Antibody variants against Escherichia coli YhcO

The binder covers a largely helical surface of YhcO, an uncharacterized protein from Escherichia coli O157:H7, where nonpolar side chains lie among acidic residues and arginines. It is an antibody Fv, numbered sequentially along each chain.

Target sequence: MNIYTFDFDEIESQEDFYRDFSQTFGLAKDKVRDLDSLWDVLMNDVLPLPLEIEFVHLGEKTRRRFGALILLFDEAEEELEGHLRFNVRH

Starting sequences: VH: EVQLVQSGAEVKKPGSSVKVSCKASGGIFSNLIISWVRQAPGQGLEWMGGIIILAETINYAQKFQGRVTITADESTSTAYMELSSLRSEDTAVYYCARALISGLGAYIWGQGTLVTVSS VL: NFMLTQPHSVSESPGKTVTISCTRSSGNIRSSFVYWYQQRPGSAPTTVIYRNNKRPSGVPDRFSGSIDSSSNSASLTISGLKTEDEADYYCQSAEGHKFIMVFGGGTKLTVL

A model of the two together, with the target as the first chain:
């Protein structure tokens, strides 16, 4: 299972995350632009599942800023029954 | 599995406030999204506002601007909705619901709290 | 902002199939997920469809949801109607990525 790590010392906005995510998985620029389009990508056999997404360097303020994104990956992990794994490291 | 239990029915006078509680169990409270929805007698569902607890993001429906306050207490796993300056048209059943971030729709509903505003 | 329009009422006989529509007034129906709620008289709503077409555990597979981009609408379909399906049904969507729920006006289903 491949692990894909996103470093929130480097990521400052949700747009930064969408850009980095798209580059990591070779996606077209407009394919992931918001939470709903990200959800569609996670659900529709676009990514090489099974895989793990790991967020690192999440401080208290960063967790608040990216709380909706964290919740989306938690929901996606549950919906995909563990074929997508999601972990957060502080 | 998340369960939501709301506080009991209340009778209020016009001009007063009501604070309805919504106690969550069966999950990680900080991961919940709690939405508040009311229903006047014989009427449809009306969104009042909600909170994304992890993000500390609160949003209110424009209709209730200035009258509604939504809070959450992680130590008691309880969300609250307070509606002030009550009028007779605020008589309704008030629901809390656990929403999903994917589409912000309700997945689990509380049992409802009847608030009656009468003189 | 947008509205969701539902028929005020629908009726059908036991064993038959009914479809309840939910039409979005502006923007694309696919820009956010649609949820469907069942509410029996005197009871809290319960979710029968989430994320357009998924059923929560315990909801029978005779309940299904669909999206039609060409009519900018969602539909709830109930096959094999039972008298216990007599209830009010609400569709709901959100405004893009804002935390704003928008409900349809509700549809009263009568099973004759």
């Amino acid at each position: 299972m491949n692990i894909y790590t996103f470093d929130f010392d480097e990521i400052e906005s949700q747009e930064d995350f969408y850009r980095d995510f798209s580059q990591t998985f070779g996606l077209a620029k407009d394919k992931v632009r918001d939470l709903d389009s990200l959800w569609d990508v996670l659900m529709n056999d676009v990514l090489p599942l099974p895989l793990e997404i790991e967020f690192v360097h999440l401080g208290e303020k960063t967790r608040r800023r990216f709380g909706a994104l964290i919740l989306l990956f938690d929901e996606a992990e549950e919906e995909l029954e563990g074929h997508l794994r999601f972990n957060v490291r502080h | 599995e998340v369960q939501l239990v709301q506080s009991g029915a209340e009778v209020k006078k016009p001009g007063s406030s009501v604070k309805v509680s919504c106690k969550a169990s069966g999950g990680i409270f900080s991961n919940l999204i709690i939405s508040w929805v009311r229903q006047a007698p014989g009427q449809g569902l009306e969104w009042m506002g909600g909170i994304i607890i992890l993000a500390e993001t609160i949003n209110y429906a424009q209709k209730f601007q200035g009258r509604v306050t939504i809070t959450a207490d992680e130590s008691t796993s309880t969300a609250y909705m307070e509606l002030s300056s009550l009028r007779s048209e605020d008589t309704a059943v008030y629901y809390c619901a656990r929403a999903l971030i994917s589409g912000l729709g309700a997945y689990i509903w509380g049992q409802g709290t009847l608030v009656t505003v009468s003189s | 902002n947008f509205m969701l329009t539902q028929p005020h009422s629908v009726s059908e006989s036991p064993g038959k199939t009914v479809t309840i529509s939910c039409t979005r007034s502006s923007g694309n129906i696919r820009s956010s997920f649609v949820y469907w709620y069942q509410q029996r008289p005197g009871s809290a709503p319960t979710t029968v469809i989430y994320r357009n077409n998924k059923r929560p555990s315990g909801v029978p597979d005779r309940f299904s949801g669909s999206i039609d981009s060409s009519s900018n609408s969602a539909s709830l379909t109930i096959s094999g109607l039972k008298t216990e399906d007599e209830a009010d049904y609400y569709c709901q969507s959100a405004e893009g990525h804002k935390f704003i729920m928008v409900f349809g006006g509700g549809t009263k289903l009568t099973v004759l």

All structures and replacement effects come from computational prediction, not measurement. Each variant is made from the best design so far, the parent sequence, and succeeds it only by ranking better.

1. Problem: Heavy-chain A55 grazes target R64, G67 and A68, while heavy-chain S102 touches target W39 and hydrogen-bonds to E75. How does heavy-chain A55I+S102T fare? Solution: It ranks worse. Isoleucine rests against target G67 and threonine keeps serine's contacts. Hydrogen bonds to target R63 appear, but heavy-chain I101 loses target L72. That loss may matter, though neither replacement can be singled out.

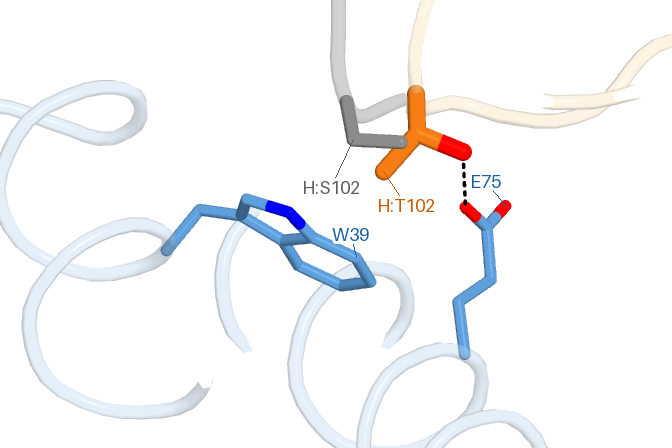
Heavy-chain S102T beside target W39 and E75, with the old side chain gray, the new orange and target residues blue. In every panel, a dashed line is a polar contact in that particular model; the text follows the consensus of the predictions, so the two can differ.

2. Problem: Light-chain H97 lies against target D34 and D36, and heavy-chain A55 makes only glancing contact. What follows from heavy-chain A55I + light-chain H97K? Solution: Predicted binding is weaker. Lysine forms salt bridges with both aspartates and isoleucine meets target G67, but lost packing against target R64 and L72 may outweigh these gains.

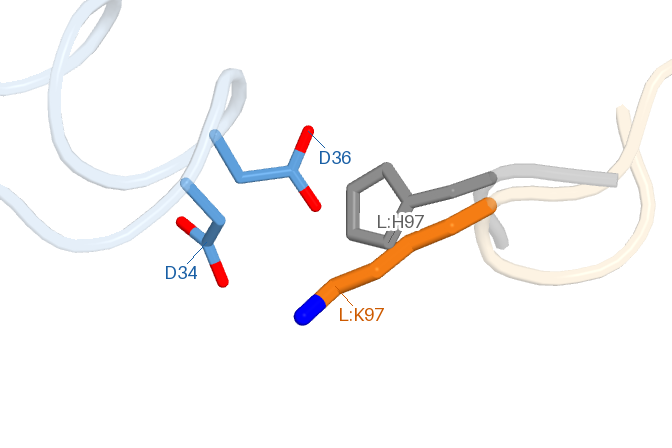
Light-chain H97K near target D34 and D36, with the old binder overlaid on the new pose.

3. Problem: Heavy-chain E56 forms a salt bridge with target R64, and heavy-chain I101 nestles against target A68, L71, L72 and E75. What does heavy-chain E56Q+I101L do? Solution: Predicted affinity falls. Glutamine trades the salt bridge for a hydrogen bond, while leucine keeps the backbone hydrogen bond to target E75 but stops packing against it. Either charge or shape could be responsible.

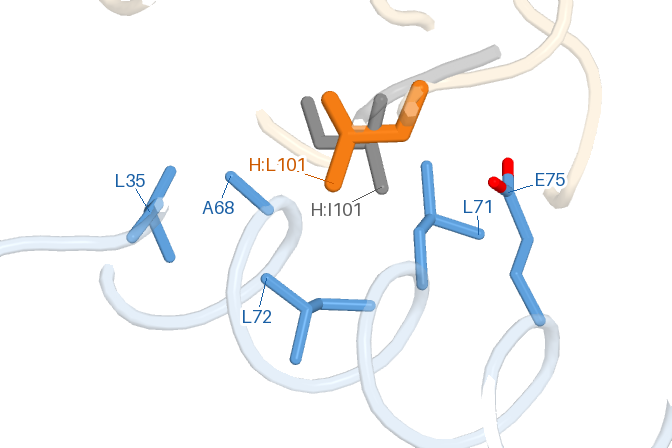
Heavy-chain I101L among target L35, A68, L71, L72 and E75.

4. Problem: Heavy-chain L54 touches target G67, I70 and L71, while light-chain I100 has no lasting contact. Where does heavy-chain L54I + light-chain I100V rank? Solution: It is about level with the parent sequence, which stays. The new isoleucine keeps target G67 and L71 but loses I70, and valine remains off the interface. Similar nonpolar chemistry probably limits the effect.

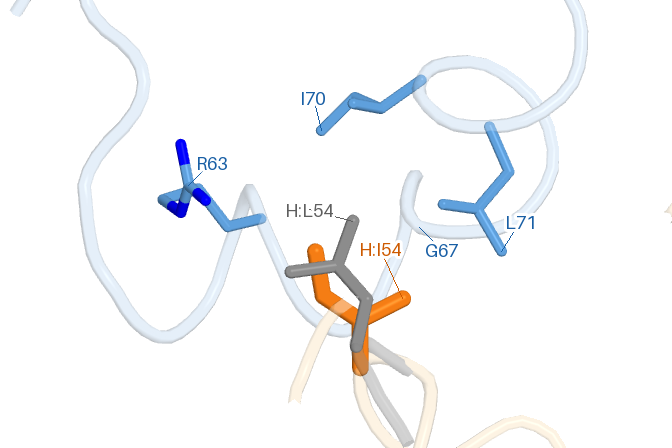
Heavy-chain L54I with target R63, G67, I70 and L71.

5. Problem: Heavy-chain L54 still covers target G67, I70 and L71, and heavy-chain S102 meets target W39 and E75. What about heavy-chain L54I+S102T? Solution: It ranks slightly better and becomes the parent sequence. Isoleucine exchanges target I70 for R63, and threonine preserves the hydrogen bonds to target E75. Branching near the backbone may steady the loops, but the contacts do not clearly explain the gain.

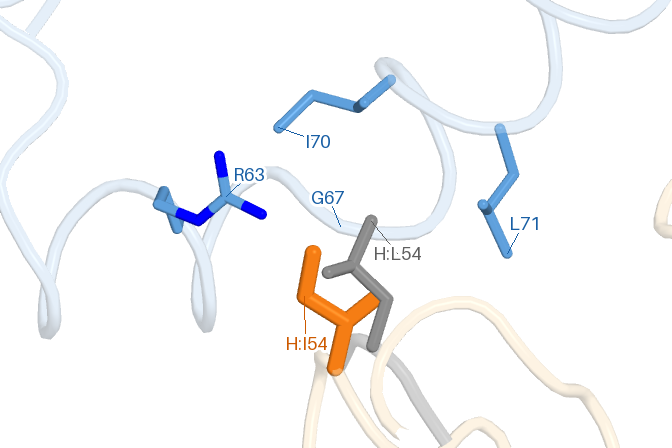
Heavy-chain L54I beside target R63, G67, I70 and L71.

6. Problem: Heavy-chain N31 only brushes target L71. What is the effect of heavy-chain N31Y? Solution: It is expected to enhance affinity and is carried forward. Tyrosine lies across target I70, L71 and D74, probably burying helix surface that the smaller asparagine leaves exposed.

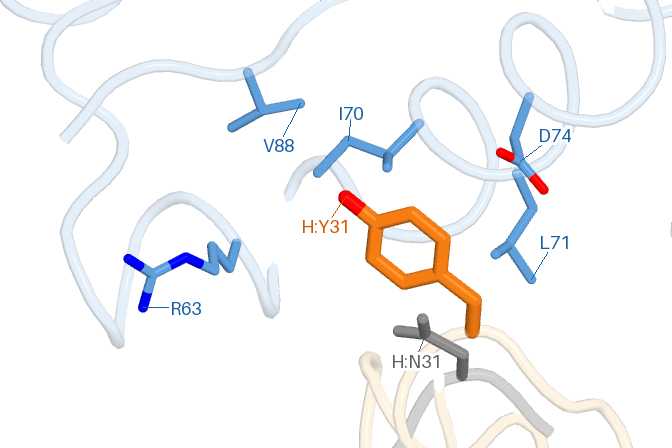
Heavy-chain N31Y with target R63, I70, L71, D74 and V88.

7. Problem: Heavy-chain Y31 spans target I70, L71 and D74, and light-chain G96 has no stable contact. How does heavy-chain Y31N + light-chain G96S compare? Solution: The variant ranks worse. Asparagine reaches only target L71, and serine skims target D36. Despite gains elsewhere, heavy-chain I54 loses target R63 and I70, and heavy-chain T102 loses its backbone hydrogen bond. Removing the ring probably contributes, given variant 6.

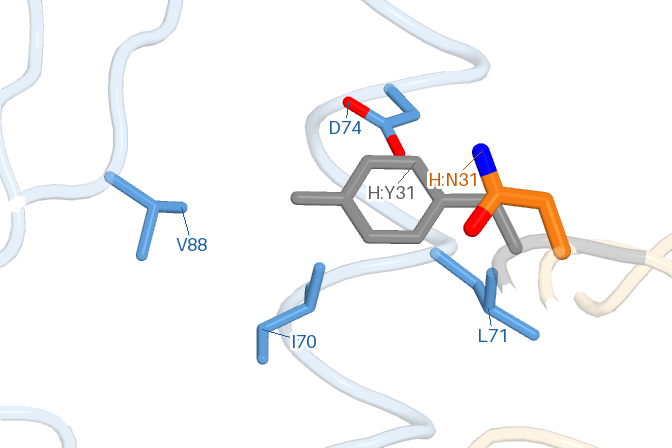
Heavy-chain Y31N near target I70, L71, D74 and V88.

8. Problem: Heavy-chain I54 now sits against target R63, G67, I70 and L71. What happens with heavy-chain I54Y? Solution: Predicted affinity falls sharply. Tyrosine adds a backbone hydrogen bond to target R63, but both it and heavy-chain Y31 lose target L71. The ring may be too bulky here, displacing neighboring contacts.

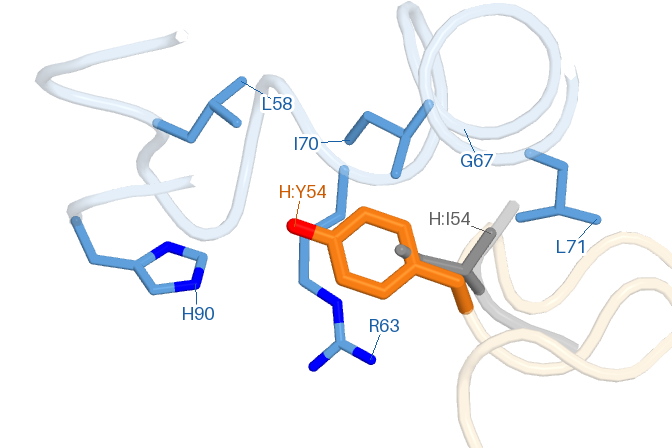
Heavy-chain I54Y amid target residues including R63, G67, I70 and L71.

9. Problem: Light-chain Y50, in the framework, hydrogen-bonds to target E79. What does light-chain Y50K change? Solution: Predicted binding is about the same, so tyrosine stays. Lysine forms a salt bridge with target E79 and other polar contacts appear, while heavy-chain Y31 loses target L71. These changes may cancel.

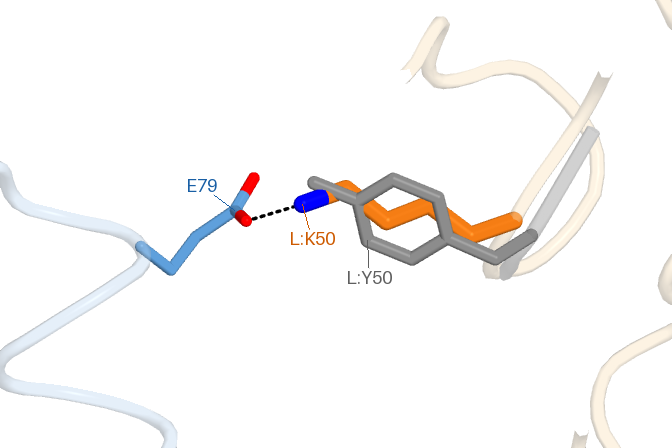
Light-chain Y50K beside target E79.

10. Problem: Heavy-chain Y31 covers target I70, L71 and D74, while heavy-chain T102 presses against target W39 and E75. How does heavy-chain Y31N+T102S rank? Solution: It ranks far worse. Asparagine retains only target L71, serine keeps the hydrogen bonds to target E75 without the packing, and heavy-chain I54 loses target R63 and I70. Reduced coverage across these loops is the likely cause.

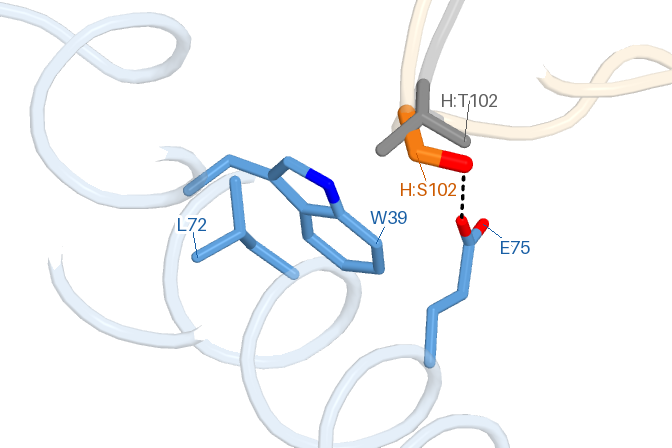
Heavy-chain T102S with target W39, L72 and E75.

11. Problem: Heavy-chain Y31 contacts target I70, L71 and D74, whereas light-chain N28 has no persistent partner. What comes of heavy-chain Y31R + light-chain N28S? Solution: Predicted affinity rises, and both replacements enter the parent sequence. Arginine keeps tyrosine's contacts and adds a salt bridge to target D74, while serine stays off the interface. Arginine's long stem and charged tip offer a plausible reason, though its effect is not isolated.

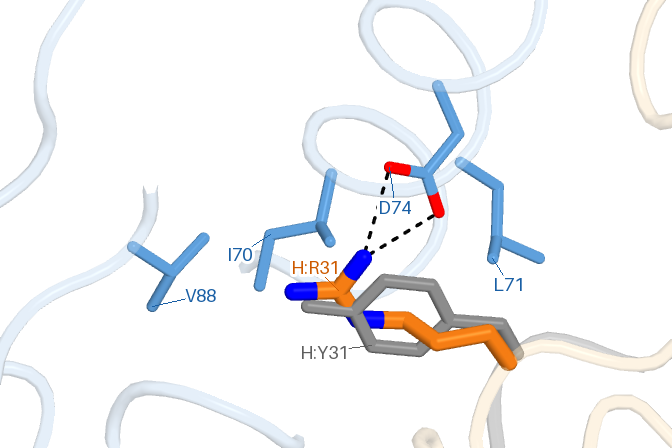
Heavy-chain Y31R near target I70, L71, D74 and V88.

12. Problem: Heavy-chain E56 pairs with target R64 but lies near the like-charged target E60. Heavy-chain I101 touches target A68, L71, L72 and E75. What does heavy-chain E56T+I101H do? Solution: It is expected to reduce affinity greatly. Threonine scarcely reaches target R64, and histidine packs only against target L71, though its backbone hydrogen bond survives. Losing both the salt bridge and the nonpolar fit probably outweighs any relief from repulsion.

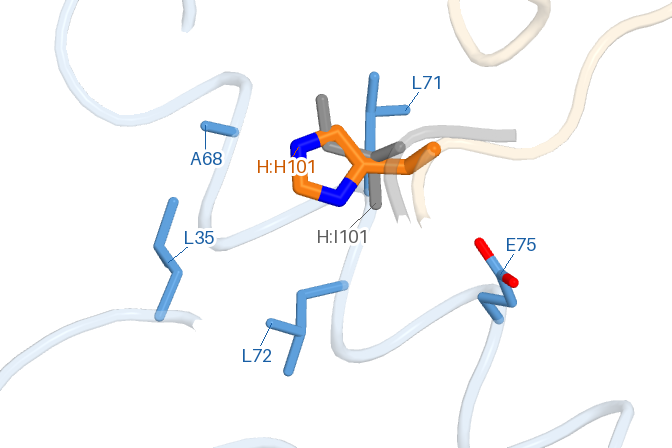
Heavy-chain I101H among target L35, A68, L71, L72 and E75.

13. Problem: Light-chain H97 now hydrogen-bonds to target D36. How does light-chain H97K fare alone? Solution: The ranking hardly moves, and histidine stays. Lysine finds no lasting contact, unlike in variant 2, suggesting that this position contributes little.

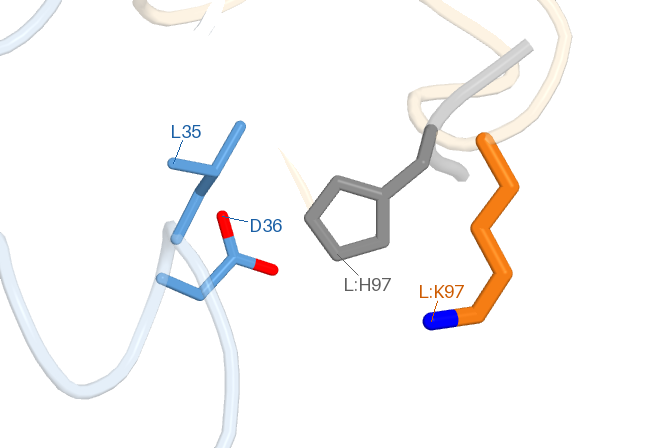
Light-chain H97K with target L35 and D36.

14. Problem: Heavy-chain A55 lightly touches target R64 and G67. What does heavy-chain A55I do alone? Solution: Predicted affinity is essentially unchanged, and alanine stays. Isoleucine settles against target G67 and A68, but other heavy-chain residues lose contacts with target R63, A68 and L71. The extra bulk appears merely to redistribute packing.

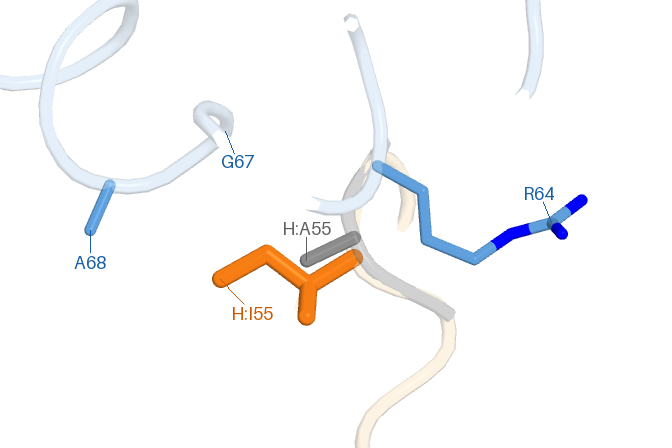
Heavy-chain A55I beside target R64, G67 and A68.

15. Problem: Light-chain K54 forms a salt bridge with target E79. What follows from light-chain K54R? Solution: It ranks about the same and is not kept. Arginine preserves the bridge and adds packing, so either positive side chain seems adequate.

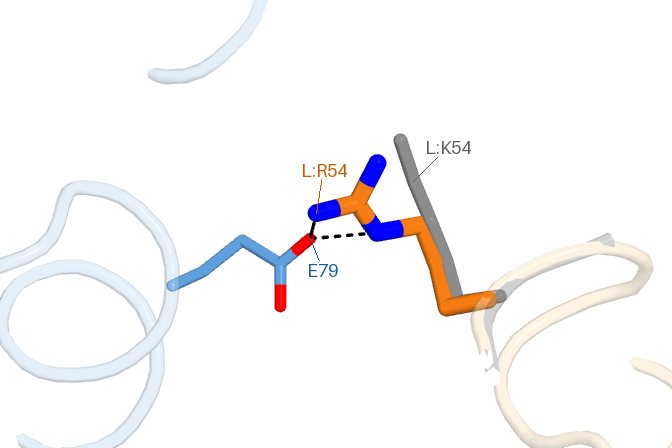
Light-chain K54R near target E79.

The best design is variant 11, which carries heavy-chain N31R+L54I+S102T and light-chain N28S relative to the start. It ranks far better than the starting design, and its interface is predicted with confidence.

Final sequences: VH: EVQLVQSGAEVKKPGSSVKVSCKASGGIFSRLIISWVRQAPGQGLEWMGGIIIIAETINYAQKFQGRVTITADESTSTAYMELSSLRSEDTAVYYCARALITGLGAYIWGQGTLVTVSS VL: NFMLTQPHSVSESPGKTVTISCTRSSGSIRSSFVYWYQQRPGSAPTTVIYRNNKRPSGVPDRFSGSIDSSSNSASLTISGLKTEDEADYYCQSAEGHKFIMVFGGGTKLTVL

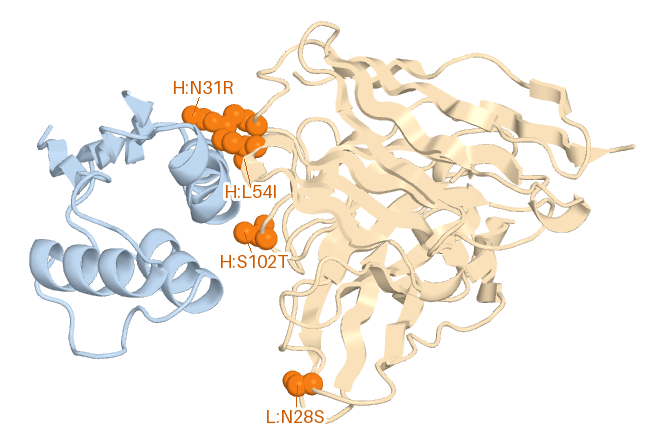
The final complex, with the target pale blue, the binder pale orange and side chains that differ from the start as orange spheres.

The predictions favor a binder that covers the nonpolar patch around target L71 and pairs with the charges bordering it. At heavy-chain 31, they favor a large side chain spanning target I70, L71 and D74, with arginine in the best design. Heavy-chain 54 suits an aliphatic residue, heavy-chain I33 and I101 complete the packing around target L71, and heavy-chain T102 meets target W39 while hydrogen-bonding to E75. At the edges, heavy-chain E56 supplies negative charge for target R64, and light-chain R51 and K54 supply positive charge for the acidic patch of target E75 and E79.

The predictions disfavor tyrosine at heavy-chain 54, a return to asparagine at heavy-chain 31, and removing the charge at heavy-chain 56 while reshaping 101. Extra bulk at heavy-chain 55 and the positive replacements tried at light-chain 50, 54 and 97 bring no predicted benefit.